Tuning a minibinder against a ribosome hibernation promoting factor

The surface covered by this binder lies across two helices of the ribosome hibernation promoting factor from Leptospiraceae and extends onto nearby loops and strands. It offers two tyrosines and several aliphatic side chains for packing, along with many acidic residues and a couple of lysines.

Target sequence: MKINYTWKHLDRSEAAEKYADEKLERVTKFVQKIVSCDVSFEAIHGEIHANMKLHADGNNFNAHNQDKDIYVCIDGLEDKIISQTSKHHDKKSQH

Starting minibinder, 87 residues: SDYDKMKAELTPFAEEVFRTQDLSEISFRQVLMDKVYELIEGFLGRVAKKYGLGKKHEKLNSAMRRAIRARLKKDVDQIIAELKAAQ

The predicted pose of the binder on its target:
Amino acid sequence: MKINYTWKHLDRSEAAEKYADEKLERVTKFVQKIVSCDVSFEAIHGEIHANMKLHADGNNFNAHNQDKDIYVCIDGLEDKIISQTSKHHDKKSQH
Amino acid sequence: SDYDKMKAELTPFAEEVFRTQDLSEISFRQVLMDKVYELIEGFLGRVAKKYGLGKKHEKLNSAMRRAIRARLKKDVDQIIAELKAAQ
Repeated sequence: MKINYTWKHLDRSEAAEKYADEKLERVTKFVQKIVSCDVSFEAIHGEIHANMKLHADGNNFNAHNQDKDIYVCIDGLEDKIISQTSKHHDKKSQH
Repeated sequence: SDYDKMKAELTPFAEEVFRTQDLSEISFRQVLMDKVYELIEGFLGRVAKKYGLGKKHEKLNSAMRRAIRARLKKDVDQIIAELKAAQ
């Protein structure tokens, strides 16, 4: 899955992007047609705000998390996006 | 303990970066958290090799990663506070 990253008021971290690529790839178990995936990291008042927008299977999925630790932010994005996509996937497979 | 070894490597790294680089607090924290990430992934790699762990153990790996990171994050906060106070 190709993720488009945006960094605002915080230097790009290759380590954080590598971690996000690995963790967020799990979403591909619950969606098939990914149109786009956008992740942003922004430093606001001493915390990192992470936002994810996933356009897949004719739906828009959104997740947000904030923490001083970007890796906690990424785990939070994963948990929230998996919850949304797995619920959508389960509804389609109940037939 | 493996946590103690990771903390022992983190502390001098943080001191060196603080002394040699002119970083904002958010950037300095990010550099330290990237180091924390590297230490944890090294540890998980050694555990996986020793016990034959792979993708089928991802839940265990994620739990270990989150637990160790939570402890080391507190150490990062303390290190930053101590370095700033000594400035």

The binder met this surface with its second and third helices. Each variant below was built on the best design so far, called the working design, and compared with it. Nothing was tested at the bench, so all structures and effects on binding are computed predictions.

Variant 1. Changing Arg69 to Pro was a large predicted setback. From the binder's third helix, the arginine had formed salt bridges with target Asp69 and Asp75, hydrogen-bonded to Tyr19 and rested against Tyr71. With proline, the binder could not be placed reliably on the target. Proline offers none of that polar chemistry and tends to disrupt helices, so both effects may have contributed.

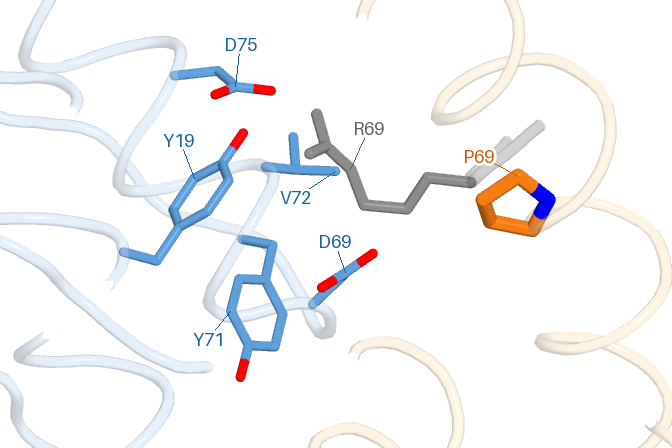
Binder Arg69 to Pro, with the old side chain in gray, the new one in orange, and target Tyr19, Asp69, Tyr71, Val72 and Asp75 in blue. Dashes in these pictures mark polar contacts in a single prediction; the description keeps to bonds found in a majority of the models.

Variant 2. Swapped into the working design, Ser27 to Asn greatly boosted predicted binding. Serine, on the second helix, had only grazed Asp11 in a target loop. Asparagine settled against that residue and hydrogen-bonded to both its backbone and its side chain, probably because the amide reached farther than the short hydroxyl. The edit was carried forward.

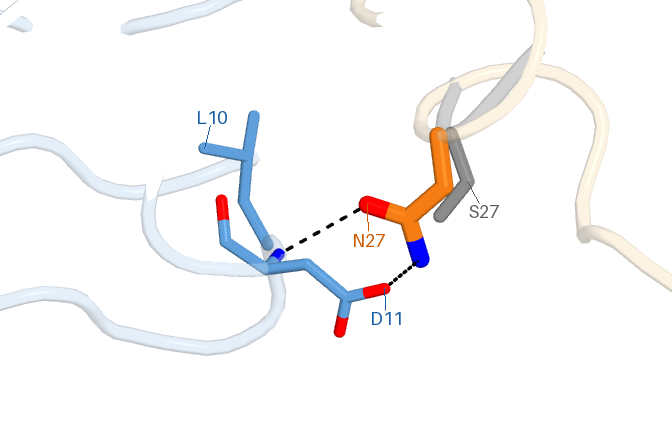
Binder Ser27 to Asn, beside target Leu10 and Asp11.

Variant 3. When it came to Arg65 to Ile, modelled binding got worse. This third-helix arginine had lain against target Tyr19, though close to the like charge of target Lys23. Isoleucine removed the repulsion but made no lasting contact, which suggests that the packing was worth more than the charge penalty. Arg65 stayed.

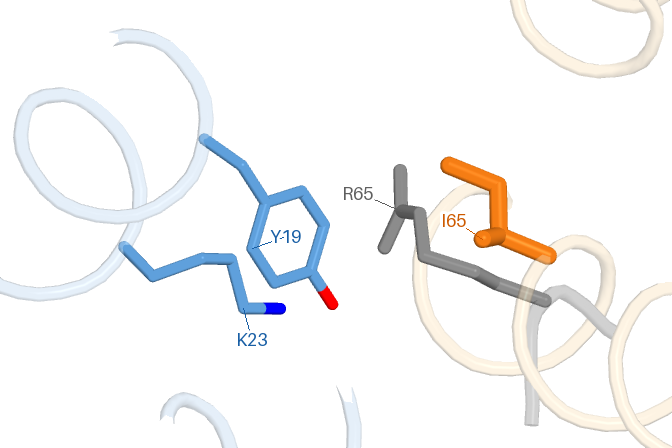
Binder Arg65 to Ile, with target Tyr19 and Lys23.

Variant 4. With Asn27 to Tyr and Lys73 to His, predicted affinity was far lower than the working design's. Tyr27 lay against target Leu10 and Asp11 and hydrogen-bonded to the backbone of His9 and Leu10, giving up asparagine's bonds to Asp11. On the third helix, His73 still touched target Asp69 but lost the salt bridge to Asp67. Binder Gln30 also left target Ile70 for the Asp11 backbone. Neither edit could be blamed alone, and both were dropped.

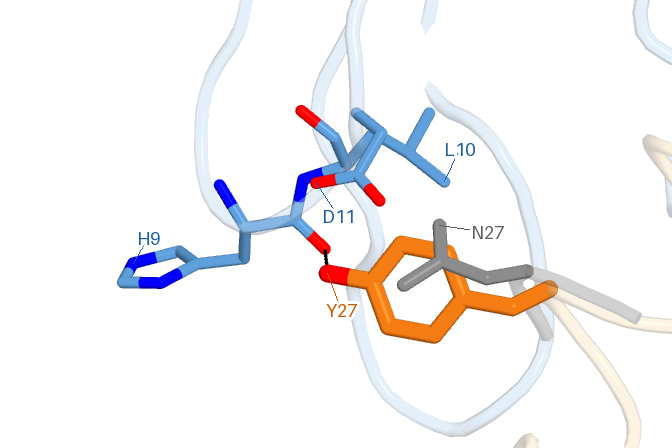
Binder Asn27 to Tyr, near target His9, Leu10 and Asp11.

Variant 5. Two second-helix edits, Asp34 to Tyr and Tyr37 to Thr, sharply weakened predicted binding. Asp34 had hydrogen-bonded to target Ser13 and Tyr71, while Tyr37 had nestled against target Ala15, Tyr19 and Tyr71. No dependable bound arrangement emerged, plausibly because the pair disturbed hydrogen bonding and aromatic packing on the same patch.

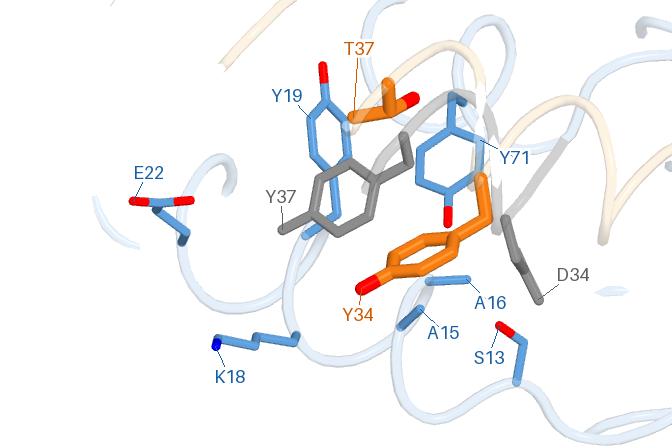
Binder Asp34 to Tyr and Tyr37 to Thr, with target residues including Ser13, Ala15, Tyr19 and Tyr71.

Variant 6. For Arg65 to Leu with Lys73 to Tyr, the computed result was a large setback. Leu65, like isoleucine before it, failed to hold target Tyr19. Tyr73 traded the salt bridge with target Asp67 for a hydrogen bond to Asp69, and binder Arg69 slipped off target Tyr71. Reduced packing on both target tyrosines may explain the drop, though each edit's share was unclear.

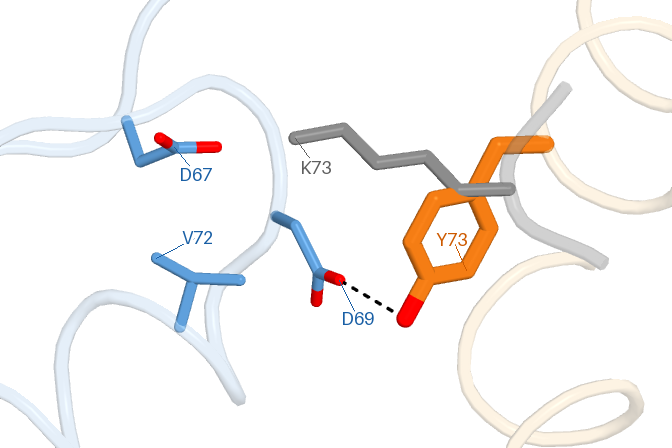
Binder Lys73 to Tyr, alongside target Asp67, Asp69 and Val72.

Variant 7. Introduced on its own, Lys73 to Ala improved predicted binding. Lysine had paired with target Asp67 and leaned on Asp69, whereas alanine had no consistent partner, so the contacts do not explain the gain. Alanine's preference for helices is one possible reason. The result also suggests that losing this salt bridge was not in itself the trouble in variants 4 and 6. Ala73 joined Asn27 in the working design.

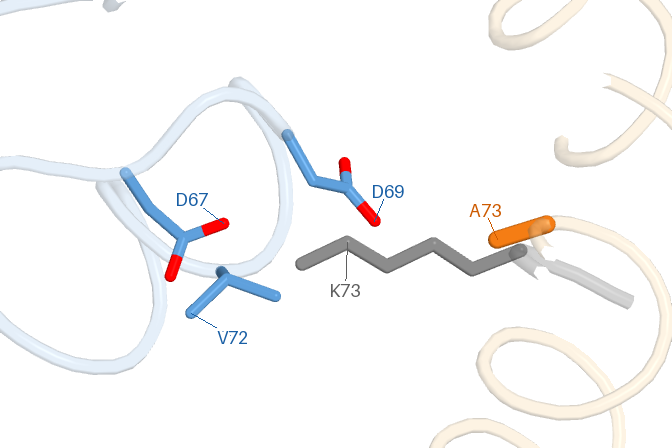
Binder Lys73 to Ala, alongside target Asp67, Asp69 and Val72.

Variant 8. As for Gln30 to Arg, modelled binding stayed about where it was. The second-helix glutamine had rested on target Ile70. Arginine instead hydrogen-bonded to target Ser13 and the Asp11 backbone, with added contacts from binder Ile26 and Asn27. The gains apparently did no more than offset what was given up, and Gln30 was kept.

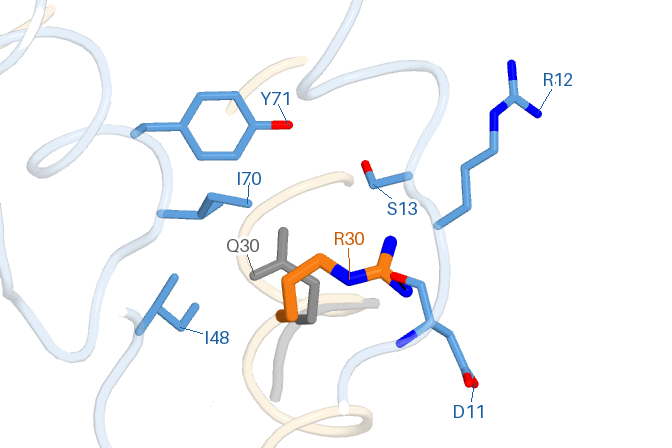
Binder Gln30 to Arg, among target residues including Asp11, Ser13 and Ile70.

Variant 9. The Arg65 to Asp variant had lower predicted affinity than the working design. A negative charge might seem a natural match for target Lys23, but the short aspartate scarcely reached either Lys23 or Tyr19. Binder Glu58 also lost its salt bridge to Lys23, although binder Arg66 gained one with target Glu78. Once more, reaching Tyr19 seemed to matter more than relieving the repulsion.

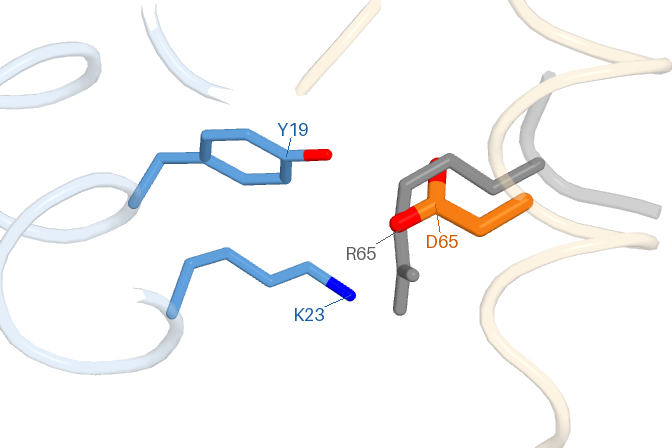
Binder Arg65 to Asp, with target Tyr19 and Lys23.

Variant 10. Made together in the binder, Asn27 to His and Arg66 to Tyr weakened predicted binding. His27 touched target Leu10 and Asp11 but lacked the hydrogen bond to the Asp11 backbone. On the third helix, Arg66 had formed a salt bridge with target Asp75, while tyrosine found no stable contact. Binder Gln30 shifted from target Ile70 toward Leu10 and Asp11. Either lost polar interaction could have been costly.

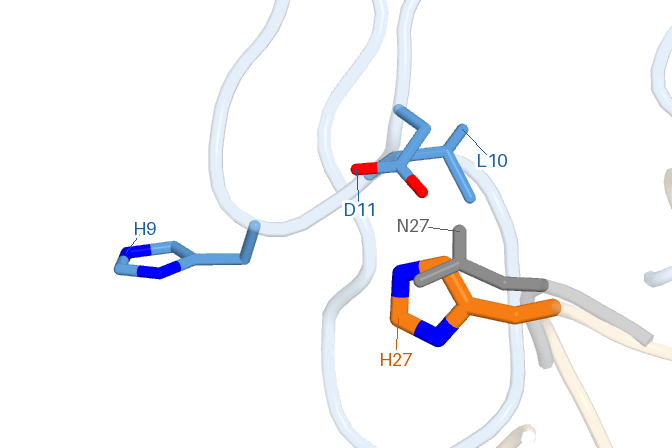
Binder Asn27 to His, near target His9, Leu10 and Asp11.

Variant 11. The prediction for Gln30 to Trp was a major setback. Glutamine had sat against target Ile70, but with tryptophan no convincing complex formed. Since the long, flexible arginine had been tolerated here, the likely difficulty was fitting a broad, rigid ring system into the interface.

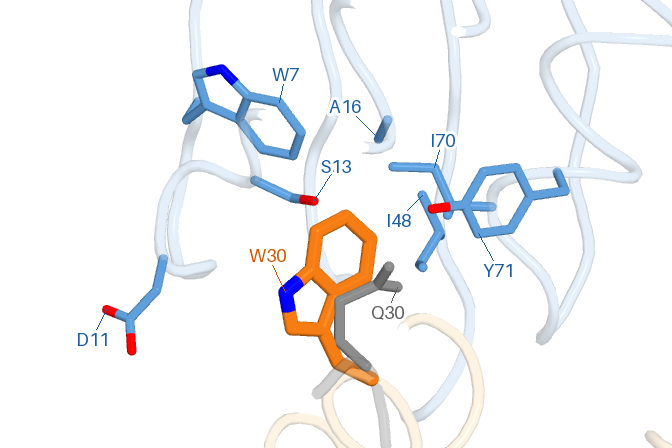
Binder Gln30 to Trp, among target residues including Trp7, Ser13, Ile48, Ile70 and Tyr71.

Variant 12. Placed in the working design, Arg69 to His impaired modelled binding. Histidine kept contact with target Tyr71 and hydrogen-bonded to target Asp69, but the salt bridges to Asp69 and Asp75 disappeared. So did those from binder Glu58 to target Lys23 and from binder Asp77 to target Lys68. A shorter, mostly neutral side chain was probably a poor substitute on this acidic patch.

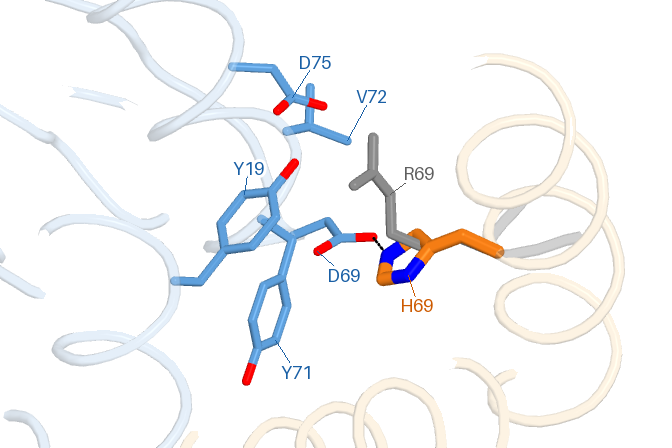
Binder Arg69 to His, with target Tyr19, Asp69, Tyr71, Val72 and Asp75.

Variant 13. In the case of Tyr37 to Ile, predicted binding got much worse. The tyrosine had covered target Ala15, Tyr19 and Tyr71, and isoleucine held on to none of them. Being hydrophobic was apparently not enough, and the site seemed to call for the reach and flat face of a ring.

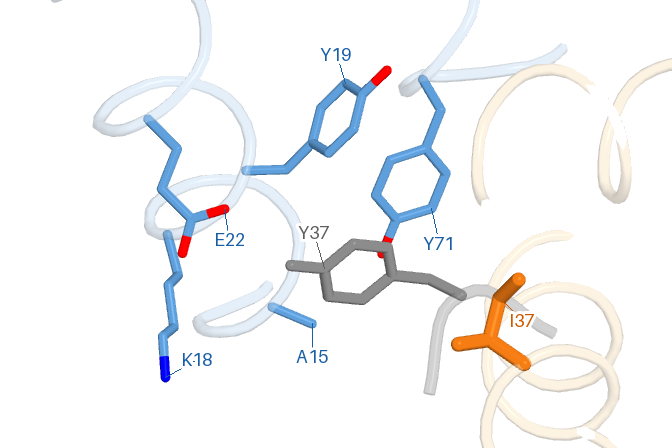
Binder Tyr37 to Ile, with target residues including Ala15, Tyr19 and Tyr71.

Variant 14. With Asp34 to Phe, computed affinity fell far below the working design's. Phenylalanine still touched target Ala15 but could not hydrogen-bond to Ser13 or Tyr71. Binder Tyr37 came away from Ala15 and binder Arg65 from target Tyr19, and new contacts from binder Asn27 and Gln30 did not compensate. Consistent with variant 5, this pointed to a need for a small hydrogen-bond acceptor.

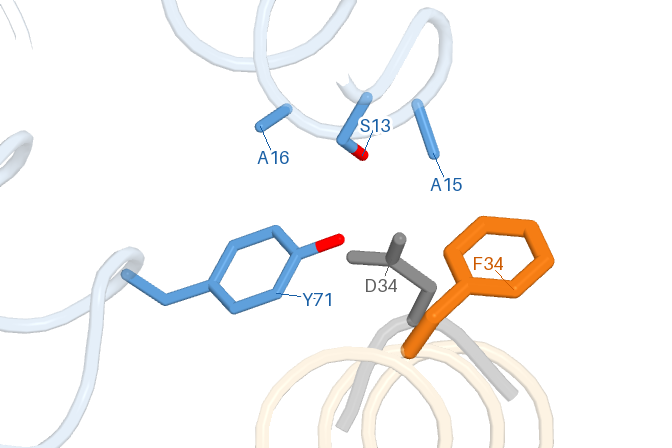
Binder Asp34 to Phe, beside target Ser13, Ala15, Ala16 and Tyr71.

Variant 15. A pair of binder edits, Asn27 to Lys and Arg66 to Asn, greatly weakened predicted binding. Asn27 had held the backbone of target Asp11, and Arg66 had paired with target Asp75. Lysine near Asp11 looks attractive by charge alone, yet the variant had no trustworthy position on the target, leaving no contacts from which to separate the two effects.

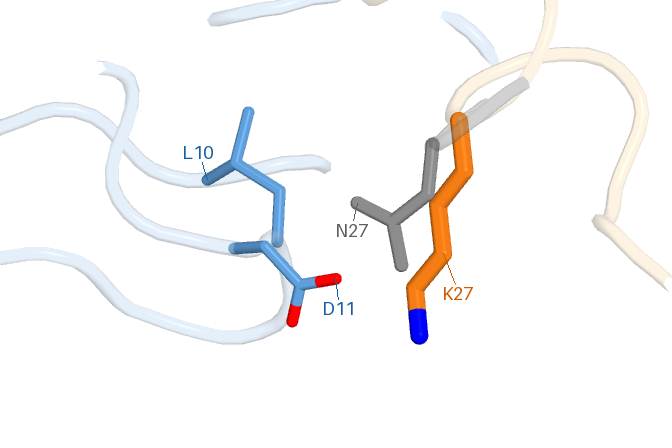
Binder Asn27 to Lys, beside target Leu10 and Asp11.

Variant 16. For Gln30 to Asn with Tyr37 to His, the predicted result was an improvement. Asn30 only brushed target Leu10, Ile48 and Ile70, where glutamine had rested on Ile70. His37 lost target Ala15 but kept a ring against Tyr19 and Tyr71. Meanwhile, binder Ile26 gained packing against target Leu10, Glu47 and Ile48. The smaller side chains may have let the helix seat better, though neither edit can be credited alone. Both were kept.

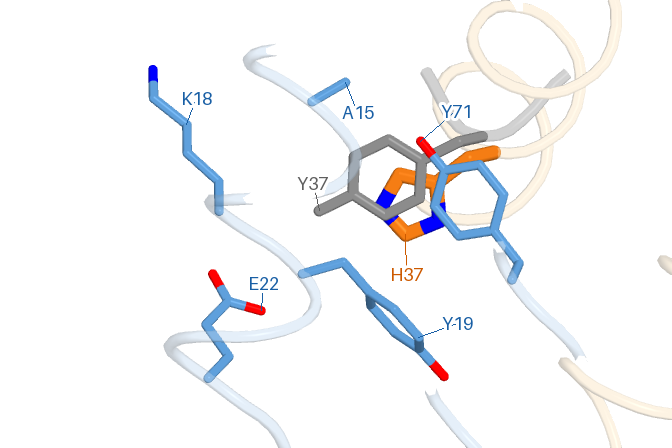
Binder Tyr37 to His, with target residues including Ala15, Tyr19 and Tyr71.

The best design overall was variant 16, combining Ser27 to Asn, Gln30 to Asn, Tyr37 to His and Lys73 to Ala. It ranked far above the start in predicted binding, and its interface was modelled with confidence.

Final sequence: SDYDKMKAELTPFAEEVFRTQDLSEINFRNVLMDKVHELIEGFLGRVAKKYGLGKKHEKLNSAMRRAIRARLAKDVDQIIAELKAAQ

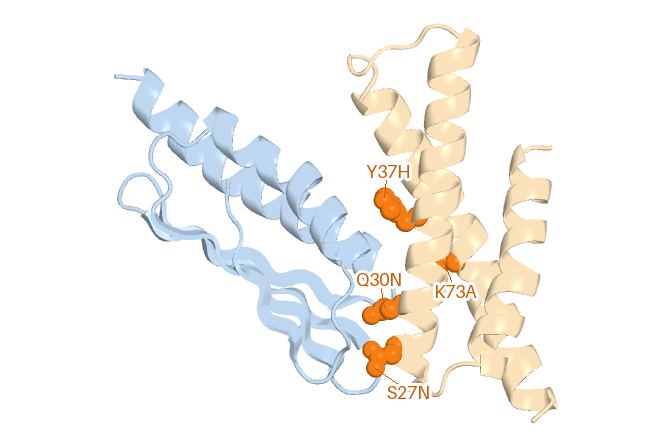
The whole final complex, with the target in pale blue, the binder in pale orange and side chains that differ from the start as orange spheres.

On the binder's second helix, the predictions favored compact polar groups facing the target loop: asparagine at 27 for Asp11, and aspartate at 34 for Ser13 and nearby Tyr71. Position 37 did best with a ring, tyrosine or histidine, against target Tyr19 and Tyr71. Position 30 accepted glutamine, arginine or, alongside His37, asparagine. Binder Ile26, Arg29 and Met33 supplied further packing but were never varied.

On the third helix, the predictions favored arginine at 65 to reach target Tyr19, and at 69 to combine packing on Tyr71 with a salt bridge to Asp75. Binder Arg66 paired with target Asp75 and Asp79, though it was only replaced in double edits. Binder Glu58 and Asp77, also unvaried, met target Lys23 and Lys68, while alanine served better than lysine at 73.

The predictions argued against proline or histidine at binder position 69, tryptophan at 30, aromatic residues at 34, branched residues at 37 and shorter side chains at 65. Larger residues at 27 also fared poorly, always in company with another edit. Overall, they favored a binder that keeps both target tyrosines covered, hydrogen-bonds to the loop and brings arginines to the acidic helix.